Target, the macrolide export ATP-binding/permease protein MacB from Bacillota (possibly one domain of it): MFQQYYLLPNLNVDKNVKMGADLVGNREYKQIIEAVGLNDKTDKFPSELSGGEQQRVSVARALAKKPKVLFLDEPTGALDEETGRLILDYIFKLHKKLHFTIIMVTHNTNIADMANTVIKMNSGKVVESYSNREQKSAYVIGW
Starting binder, a 65-residue minibinder: MDLDDEALARFLERLLENGDPEIVLMGDVSIEEILQEIAENGSDNEEIQAMAAELLERLEEEESQ

The predicted pose of the binder on its target:
Amino acid sequence: MFQQYYLLPNLNVDKNVKMGADLVGNREYKQIIEAVGLNDKTDKFPSELSGGEQQRVSVARALAKKPKVLFLDEPTGALDEETGRLILDYIFKLHKKLHFTIIMVTHNTNIADMANTVIKMNSGKVVESYSNREQKSAYVIGW
Amino acid sequence: MDLDDEALARFLERLLENGDPEIVLMGDVSIEEILQEIAENGSDNEEIQAMAAELLERLEEEESQ
């Protein structure tokens, strides 16, 4: 998870996400809050959210900037299986809906089954590259 | 690309120096295209631009056989 996505504790969910949206004049950021499943918690502050909910707010704020590419470094590394699958499912659905590219670095090779393209690297060299014809759900992959 | 420079630097460092298998996922844009964009237009941060260019050079060497 990127450091620029630390939630501001004195701002609620709506205002944390709006900060990202304001940088690019995105007037439709509330649809992103809905897409990450936080419509019922827009008035909540970060201390009132679970860790998984806080991560969803962080993702929503990043997406409010309308990026072409979202970089995720071990996005489930600190999460239990249930929460990890939930976060991956939300991010995957957002990718499909909002048409941005996800680049994820992970040691969990089961997540590769969710991808369009998998690249395995070693010390800056591509050692394997393949494409999946079908992308599996976060709830079907192993863990 | 409007990314946190610290996170982008860590991402590029993992690709350059860490031997771990990396999985690059989801979308139509190749990693080479992304690295080219970072190296040319991504940031005023010279270290990030240099890391992207170095990784791109290594990838091109692999493609040349």
């Amino acid at each position: 998870m990127f450091q620029q996505y630390y939630l501001l504790p004195n701002l609620n969910v709506d205002k944390n996400v709006k900060m990202g949206a304001d940088l690019v004049g995105n007037r439709e950021y509330k649809q992103i809050i809905e897409a990450v499943g936080l419509n019922d918690k827009t008035d909540k502050f970060p201390s009132e959210l679970s860790g998984g909910e806080q991560q969803r707010v962080s993702v929503a704020r990043a997406l409010a900037k309308k990026p072409k590419v979202l970089f995720l470094d071990e996005p489930t590394g600190a999460l239990d299986e249930e929460t990890g699958r939930l976060i991956l499912d939300y991010i995957f659905k957002l990718h499909k809906k909002l048409h941005f590219t996800i680049i994820m670095v992970t040691h969990n090779t089961n997540i590769a089954d969710m991808a369009n393209t998998v690249i395995k690297m070693n010390s800056g060299k591509v050692v394997e590259s393949y494409s999946n014809r079908e992308q599996k759900s976060a709830y079907v992959i192993g863990w | 690309m409007d990314l946190d420079d610290e996170a982008l630097a860590r991402f590029l460092e993992r690709l350059l120096e860490n031997g771990d298998p990396e999985i690059v996922l989801m979308g139509d844009v190749s990693i080479e295209e992304i690295l080219q964009e970072i190296a040319e237009n991504g940031s005023d941060n010279e270290e990030i631009q240099a890391m992207a260019a170095e990784l791109l050079e290594r990838l091109e060497e692999e493609e040349s056989q």

The site is a largely nonpolar surface with charged residues around it. On the target, Val69, Phe71, Ile103 and Val105 form a greasy patch, and the binder's first helix lies over it, with Leu8 and Phe11 against Phe71. Nearby, the binder's short strand, residues 21 to 26, pairs backbone to backbone with target strands at Ile102 and Ile119. Met26, at the strand's end, sits among the target's His95, Ile102, Met114 and Ala115. At the edge, the binder's Arg14 forms salt bridges with the target's Asp73 and Glu74, and its Arg58 reaches the backbone of Ser123. All structures and outcomes here are computed, not measured. Each candidate below changes the working design, meaning the best one so far, and its swaps are kept only if it is predicted to do better.

Is the predicted binding of the binder to the target lower or higher after D4A in the N-terminal loop, with E22D and I23M in the strand?
Result: Neither; it is essentially the same, and the working design stays as it is. Asp4 has only slight contact with the target, and so does Ala4. Asp22 gains a backbone pairing with the target's Thr106 and a salt bridge with Lys120. Met23 keeps Ile23's backbone bond to Ile119 and also touches Ile103. A likely reason for the small effect is that Met23 is as nonpolar as the Ile it replaces; the new contacts at position 22 bring no predicted gain.

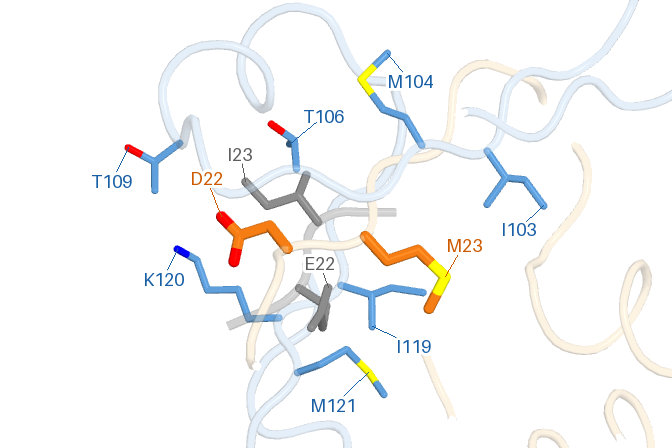
Close-up of E22D and I23M, with the old side chains gray, the new ones orange and the target's residues blue, including Ile103, Thr106, Ile119 and Lys120. Throughout, dashed lines are the polar contacts of just the one model drawn; the discussion ignores those that don't recur across predictions.

Do M26Q, at the end of the strand, and G27I, just after it, give this binder better predicted affinity for the target than the working design has?
Result: No, poorer predicted affinity, so neither swap is kept. In the working design, Met26 nestles among the target's His95, Ile102, Met114 and Ala115 and bonds to Ile102 through its backbone, while the backbone of Gly27 bonds to Asn116. With the swaps, the model no longer places either residue reliably. A polar Gln probably suits this greasy pocket less well than Met, but the two swaps come together, so the loss can't be assigned to one of them.

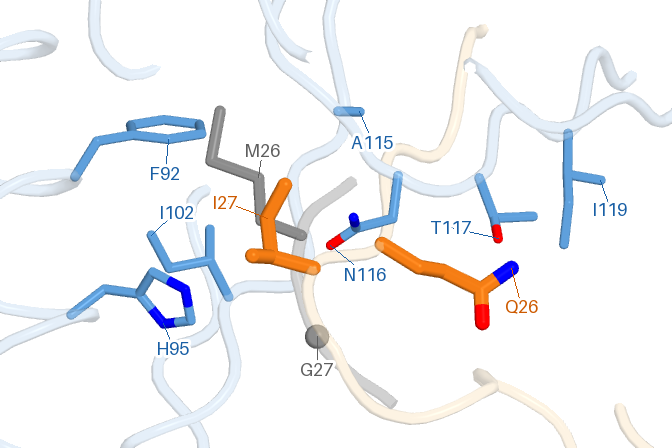
Close-up of M26Q and G27I beside the target's Phe92, His95, Ile102, Ala115 and Asn116.

How does the variant with L3F in the N-terminal loop and F11V in the first helix stack up against the working design on predicted binding?
Result: Ahead of it, and both swaps are carried forward. Leu3 touches the target's Phe71, and Phe3 covers Val69 as well. Val11 is smaller than Phe11; it keeps Phe71 and Val105 but gives up Ile103. Around them, the binder's Asp4 now forms a salt bridge with Lys65, and Pro21 meets Val105. The larger ring at position 3 may help by covering more of the greasy patch, though the pair is not tested separately.

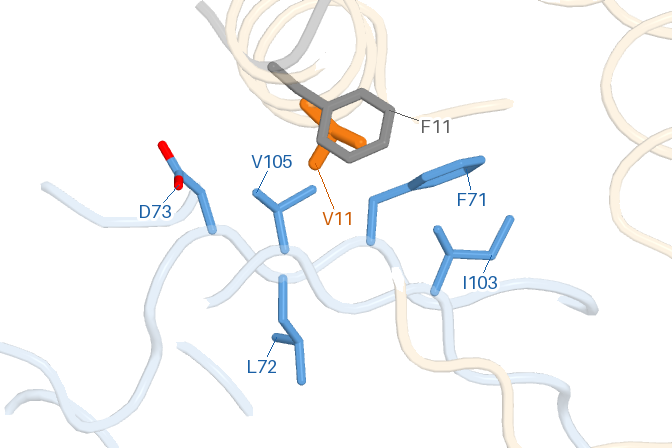
Close-up of F11V against the target's Phe71, Ile103 and Val105.

Is the predicted binding lower or higher after A7P in the first helix, P21A at the start of the strand and I34T in the second helix?
Result: Neither; it is essentially the same, and the three swaps are set aside. Pro7 makes only glancing contact, where Ala7 rests on the target's Gln4. Ala21 loses the side-chain contacts Pro21 has with Val105 and Met121 but keeps the backbone bond to Met121. Thr34 still meets Ile103 and exchanges Val69 for Phe71. That surviving backbone bond may be why so small a side chain is tolerated at position 21.

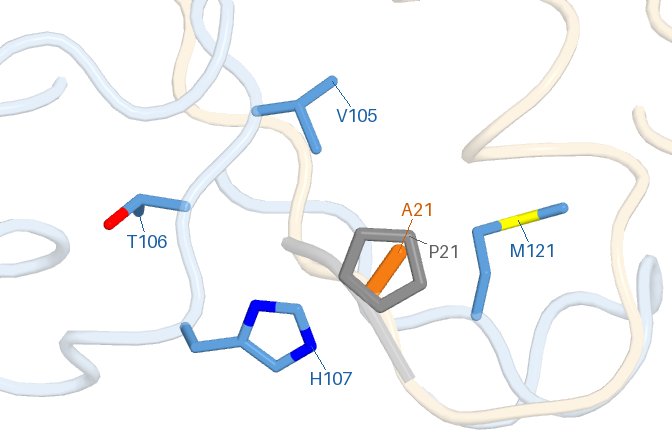
Close-up of P21A near the target's Val105, Thr106, His107 and Met121.

Do V11I and L16V in the first helix, together with L55F in the third, give better predicted affinity than the working design has?
Result: No, poorer predicted affinity, and the working design keeps Val11, Leu16 and Leu55. On paper the new residues gain contacts: Ile11 adds the target's Asp73 to Phe71 and Val105, and Phe55 rests on Met121 and Val126, where Leu55 has only a slight touch. Val16 stays as marginal as Leu16. Elsewhere, the binder's Ala7 loses Gln4 and Leu15 loses Val105. These small losses don't clearly explain the result, and nothing here shows which swap is responsible.

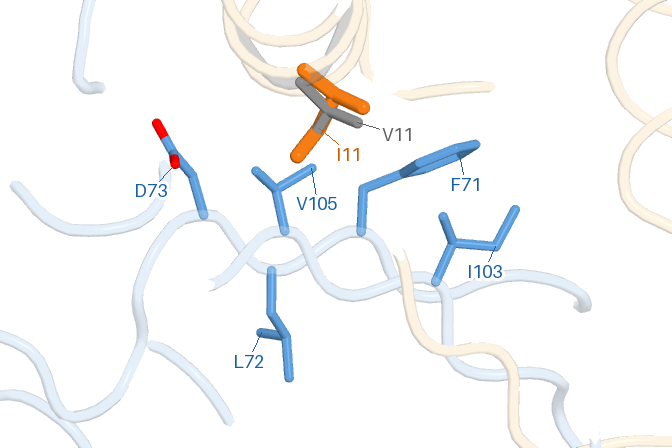
Close-up of V11I beside the target's Phe71, Asp73, Ile103 and Val105.

How does the variant with D4E in the N-terminal loop and E63K near the end of the third helix stack up on predicted binding?
Result: Roughly level, so the working design is unchanged. Asp4 forms a salt bridge with the target's Lys65, and Glu4 forms it too, with some added contact along the Lys side chain. Position 63 has no steady contact with the target either before or after. The likely reason for the tie is that Asp and Glu carry the same negative charge, which is what Lys65 can use.

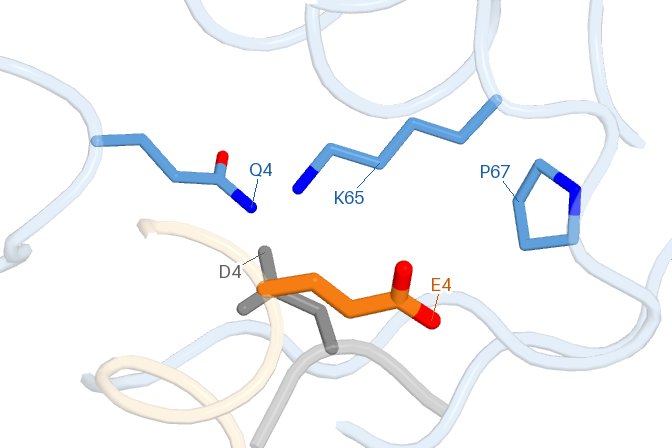
Close-up of D4E next to the target's Lys65, with Gln4 and Pro67 nearby.

Is predicted binding lower or higher after L8A in the first helix and M26F at the end of the strand?
Result: Higher, and both swaps join the working design. Ala8 still touches the target's Phe71 despite its smaller size. Phe26 keeps all of Met26's partners, namely Phe92, His95, Ile102, Met114 and Ala115, along with the backbone bond to Ile102. The binder's Met1 gains Val69 and its Asp2 gains Pro67 and Lys68, while Arg14 loses Glu74 and His107. An aromatic ring plausibly suits a pocket that holds Phe92 and His95, but L8A may share the credit.

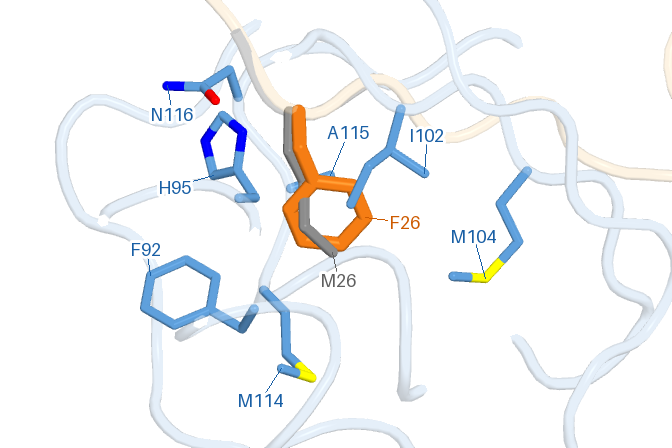
Close-up of M26F in the pocket formed by the target's Phe92, His95, Ile102, Met114 and Ala115.

Do D2N in the N-terminal loop and P21I and V24L in the strand give better predicted affinity than the working design has?
Result: Yes, better predicted affinity, and all three are carried forward. The side chain of Asn2 bonds to the backbone of the target's Lys65 and Lys66, which Asp2 does not do. Ile21 reaches Val105 and His107 and keeps the backbone bond to Met121. Leu24 still pairs with Met104 and now also touches Thr106, Ile111 and Val118, though it gives up Ala115. Larger nonpolar side chains in the strand probably cover more of the surface, but no one swap can be singled out.

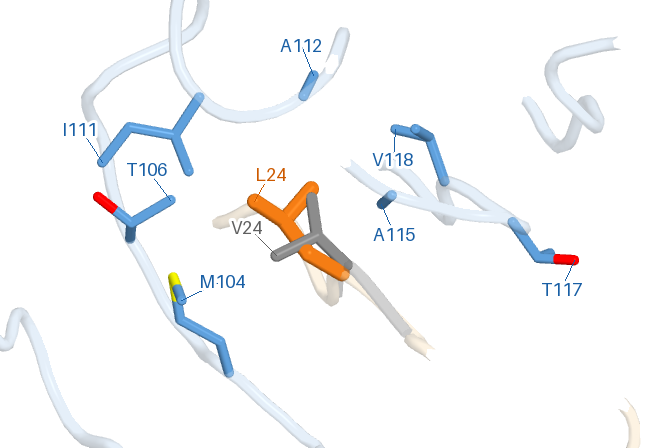
Close-up of V24L among the target's Met104, Thr106, Ile111, Ala112 and Val118.

How does the variant with three strand swaps, E22A, L25Q and F26R, stack up on predicted binding?
Result: Behind it, so the strand stays as it was. Glu22 pairs with the backbone of the target's Thr106 and lies along Lys120; Ala22 keeps neither contact. Leu25's backbone bonds to Asn116 and Thr117 are gone with Gln25. Arg26 has only faint contact with His95, Thr101 and Asn116 and loses the backbone bond to Ile102. The simplest inference is that charged or polar side chains fit poorly where Leu25 and Phe26 sit, although the share of each swap is unknown.

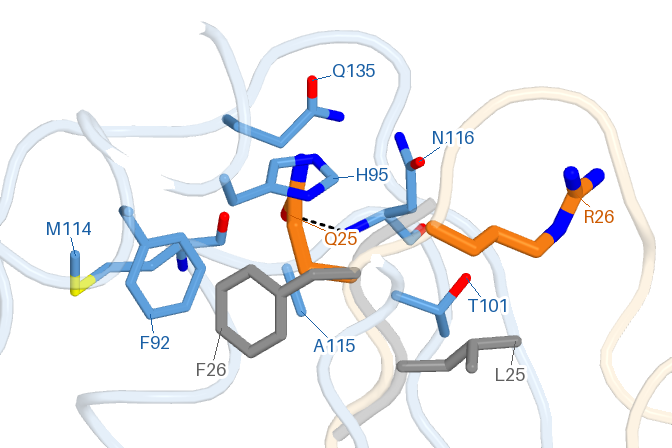
Close-up of L25Q and F26R near the target's Phe92, His95, Met114, Ala115 and Asn116.

Is predicted binding lower or higher after I23R and F26S, both in the strand?
Result: Lower, and by a large margin, so both are rejected. Ile23 bonds to the target's Ile119 through its backbone and rests on Ile119 and Met121, while Phe26 fills the pocket around Phe92, His95 and Met114. In the variant, neither residue has a dependable modelled position. Both swaps put a polar side chain where a nonpolar one sits against nonpolar partners, which probably weakens the strand's hold. How much each contributes is not separated.

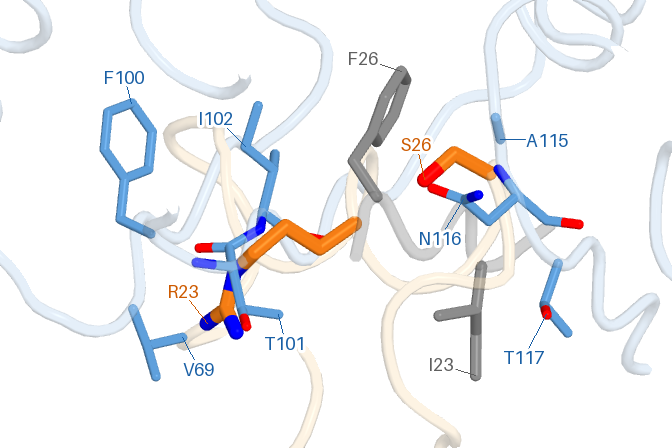
Close-up of I23R and F26S, with the variant laid onto the earlier design's pose, near the target's Ile102, Ala115, Asn116 and Thr117.

Do A8V in the first helix and E22V and L24P in the strand give better predicted affinity than the working design has?
Result: No, poorer predicted affinity, and none is kept. Val8 still touches the target's Phe71. Val22 keeps the backbone pairing with Thr106 but loses Lys120. Pro24 keeps its bond to Met104 and most of Leu24's neighbors, but not Val118. Farther off, the binder's Asn2 loses its side-chain bonds to the backbone of Lys65 and Lys66. Val22 has no charge to offer Lys120, which may be part of the loss, but the three swaps can't be told apart.

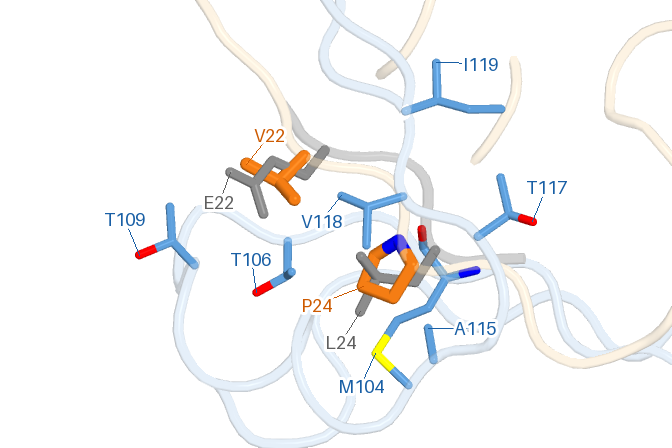
Close-up of E22V and L24P beside the target's Met104, Thr106, Thr117 and Val118.

How does the variant with E22W and I23V in the strand and V29M in the loop after it stack up on predicted binding?
Result: Ahead of it, and all three enter the working design. Trp22 keeps the backbone pairing with the target's Thr106 and spreads over Thr106, Thr109, Val118 and Lys120. Val23 keeps the bond to Ile119 and adds contact with Ile103. Met29 settles on Thr101, which Val29 only grazes. There are small losses too, such as Phe3's contact with Val69. The broad Trp side chain likely covers more of the target than Glu does, but the credit belongs to the set.

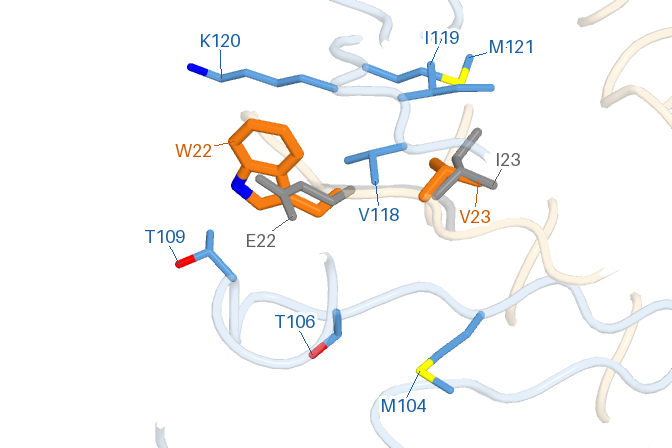
Close-up of E22W and I23V across the target's Thr106, Thr109, Val118, Ile119 and Lys120.

Is predicted binding lower or higher after D20E, in the loop before the strand, and R58I in the third helix?
Result: Neither; it is essentially the same, and the working design stands. Glu20 keeps Asp20's salt bridge with the target's Lys120, but its hydrogen bond to Asn122 becomes simple contact. Ile58 loses Arg58's bond to the backbone of Ser123, keeps Gly124 and adds Lys125. Retaining the negative charge beside Lys120 probably keeps position 20 steady.

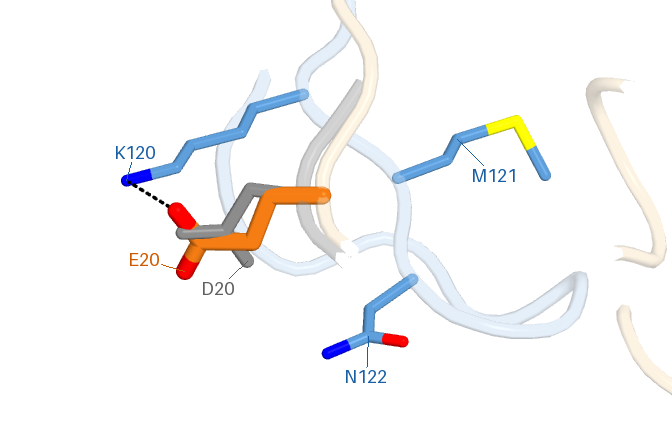
Close-up of D20E with the target's Lys120, Met121 and Asn122.

Do N18D, in the same loop, and E62A in the third helix give better predicted affinity than the working design has?
Result: No, about equal predicted affinity, so both are left out. Residue 18 makes slight contact with the target's Asn122 and Ser123 whether it is Asn or Asp. Glu62 touches Lys125 and Val126 and bonds to the backbone of Val126; Ala62 has no steady contact at all. Losing those contacts costs little in the prediction, which suggests that this edge of the interface adds little.

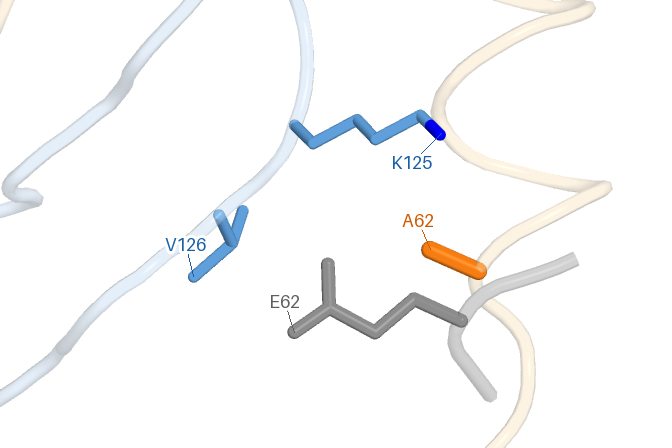
Close-up of E62A near the target's Lys125 and Val126.

How does the variant pairing N18D with R58I stack up on predicted binding?
Result: Roughly level, and the working design is kept. Asp18 gains a backbone bond to the target's Ser123, but the binder's Glu17 loses its own. Ile58 again exchanges the bond to Ser123's backbone for contact with Lys125. Asp20's salt bridge with Lys120 also disappears, as does Val23's contact with Ile119. The contacts alone would suggest a loss, and they don't explain why the prediction shows none.

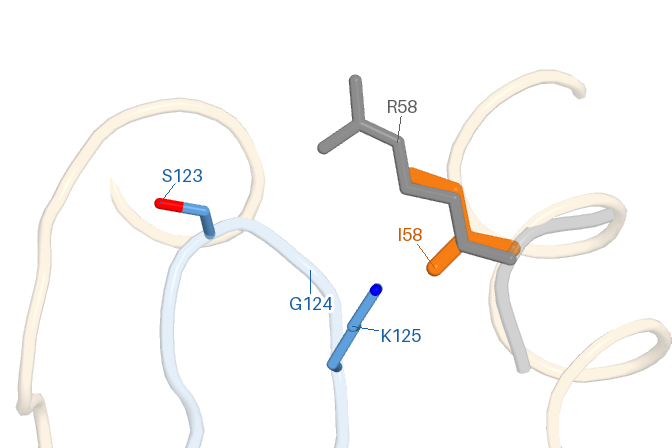
Close-up of R58I beside the target's Ser123, Gly124 and Lys125.

Is predicted binding lower or higher after D20E in the loop, with A53E and R58I in the third helix?
Result: Neither; it is essentially the same, and nothing is carried forward. Glu20 again holds its salt bridge with the target's Lys120, and Ile58 again touches Gly124 and Lys125. Position 53 has no steady contact with the target as Ala or as Glu, which fits its lack of visible effect. The binder's Glu62 loses Val126, another small change at an edge that tolerates them.

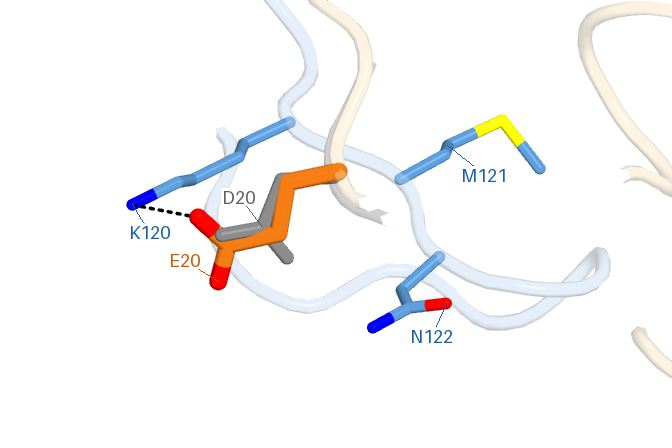
Close-up of D20E with the target's Lys120, Met121 and Asn122.

The overall best is the candidate that brought in E22W, I23V and V29M on top of the swaps kept earlier. It is predicted to bind far better than the starting design, with a confidently modelled interface.
Final design: MNFDDEAAARVLERLLENGDIWVLLFGDMSIEEILQEIAENGSDNEEIQAMAAELLERLEEEESQ

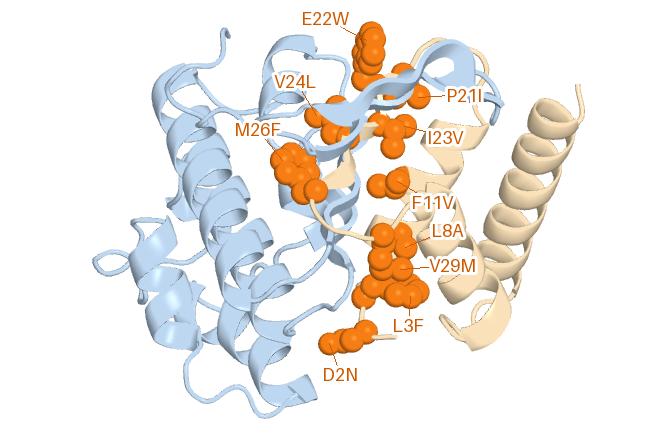
The whole final complex, with the target pale blue, the binder pale orange and the side chains that differ from the start shown as orange spheres.

What does this target want from a binder? The predictions favor a strand, residues 21 to 26, that pairs with the target's backbone and presents mostly nonpolar side chains. Position 26 does best with an aromatic Phe among Phe92, His95 and Met114; Gln, Arg and Ser there all appear in losing candidates, though always beside other swaps. Position 23 accepts Ile, Met or Val, while Arg appears in the steepest loss. Leu is the favored choice at 24 and 25, and Pro at 24 and Gln at 25 are best avoided, with the same caution about shared blame. At 22, the broad Trp belongs to the best design, while Ala and Val both occur in losing sets. Ile at 21 comes with a gain, though Ala there holds level.

On the first helix and the loop before it, Phe3, Ala8 and Val11 suit the greasy patch around Phe71. Ile11 sits in a losing set for reasons the contacts don't reveal. An acidic residue at 4 can pair with Lys65, and one at 20 with Lys120; Asp and Glu serve about equally well. Positions 18, 53, 58, 62 and 63 look forgiving, so they are good places to adjust other properties. Above all, the predictions advise against placing charged or polar side chains in the strand's nonpolar core.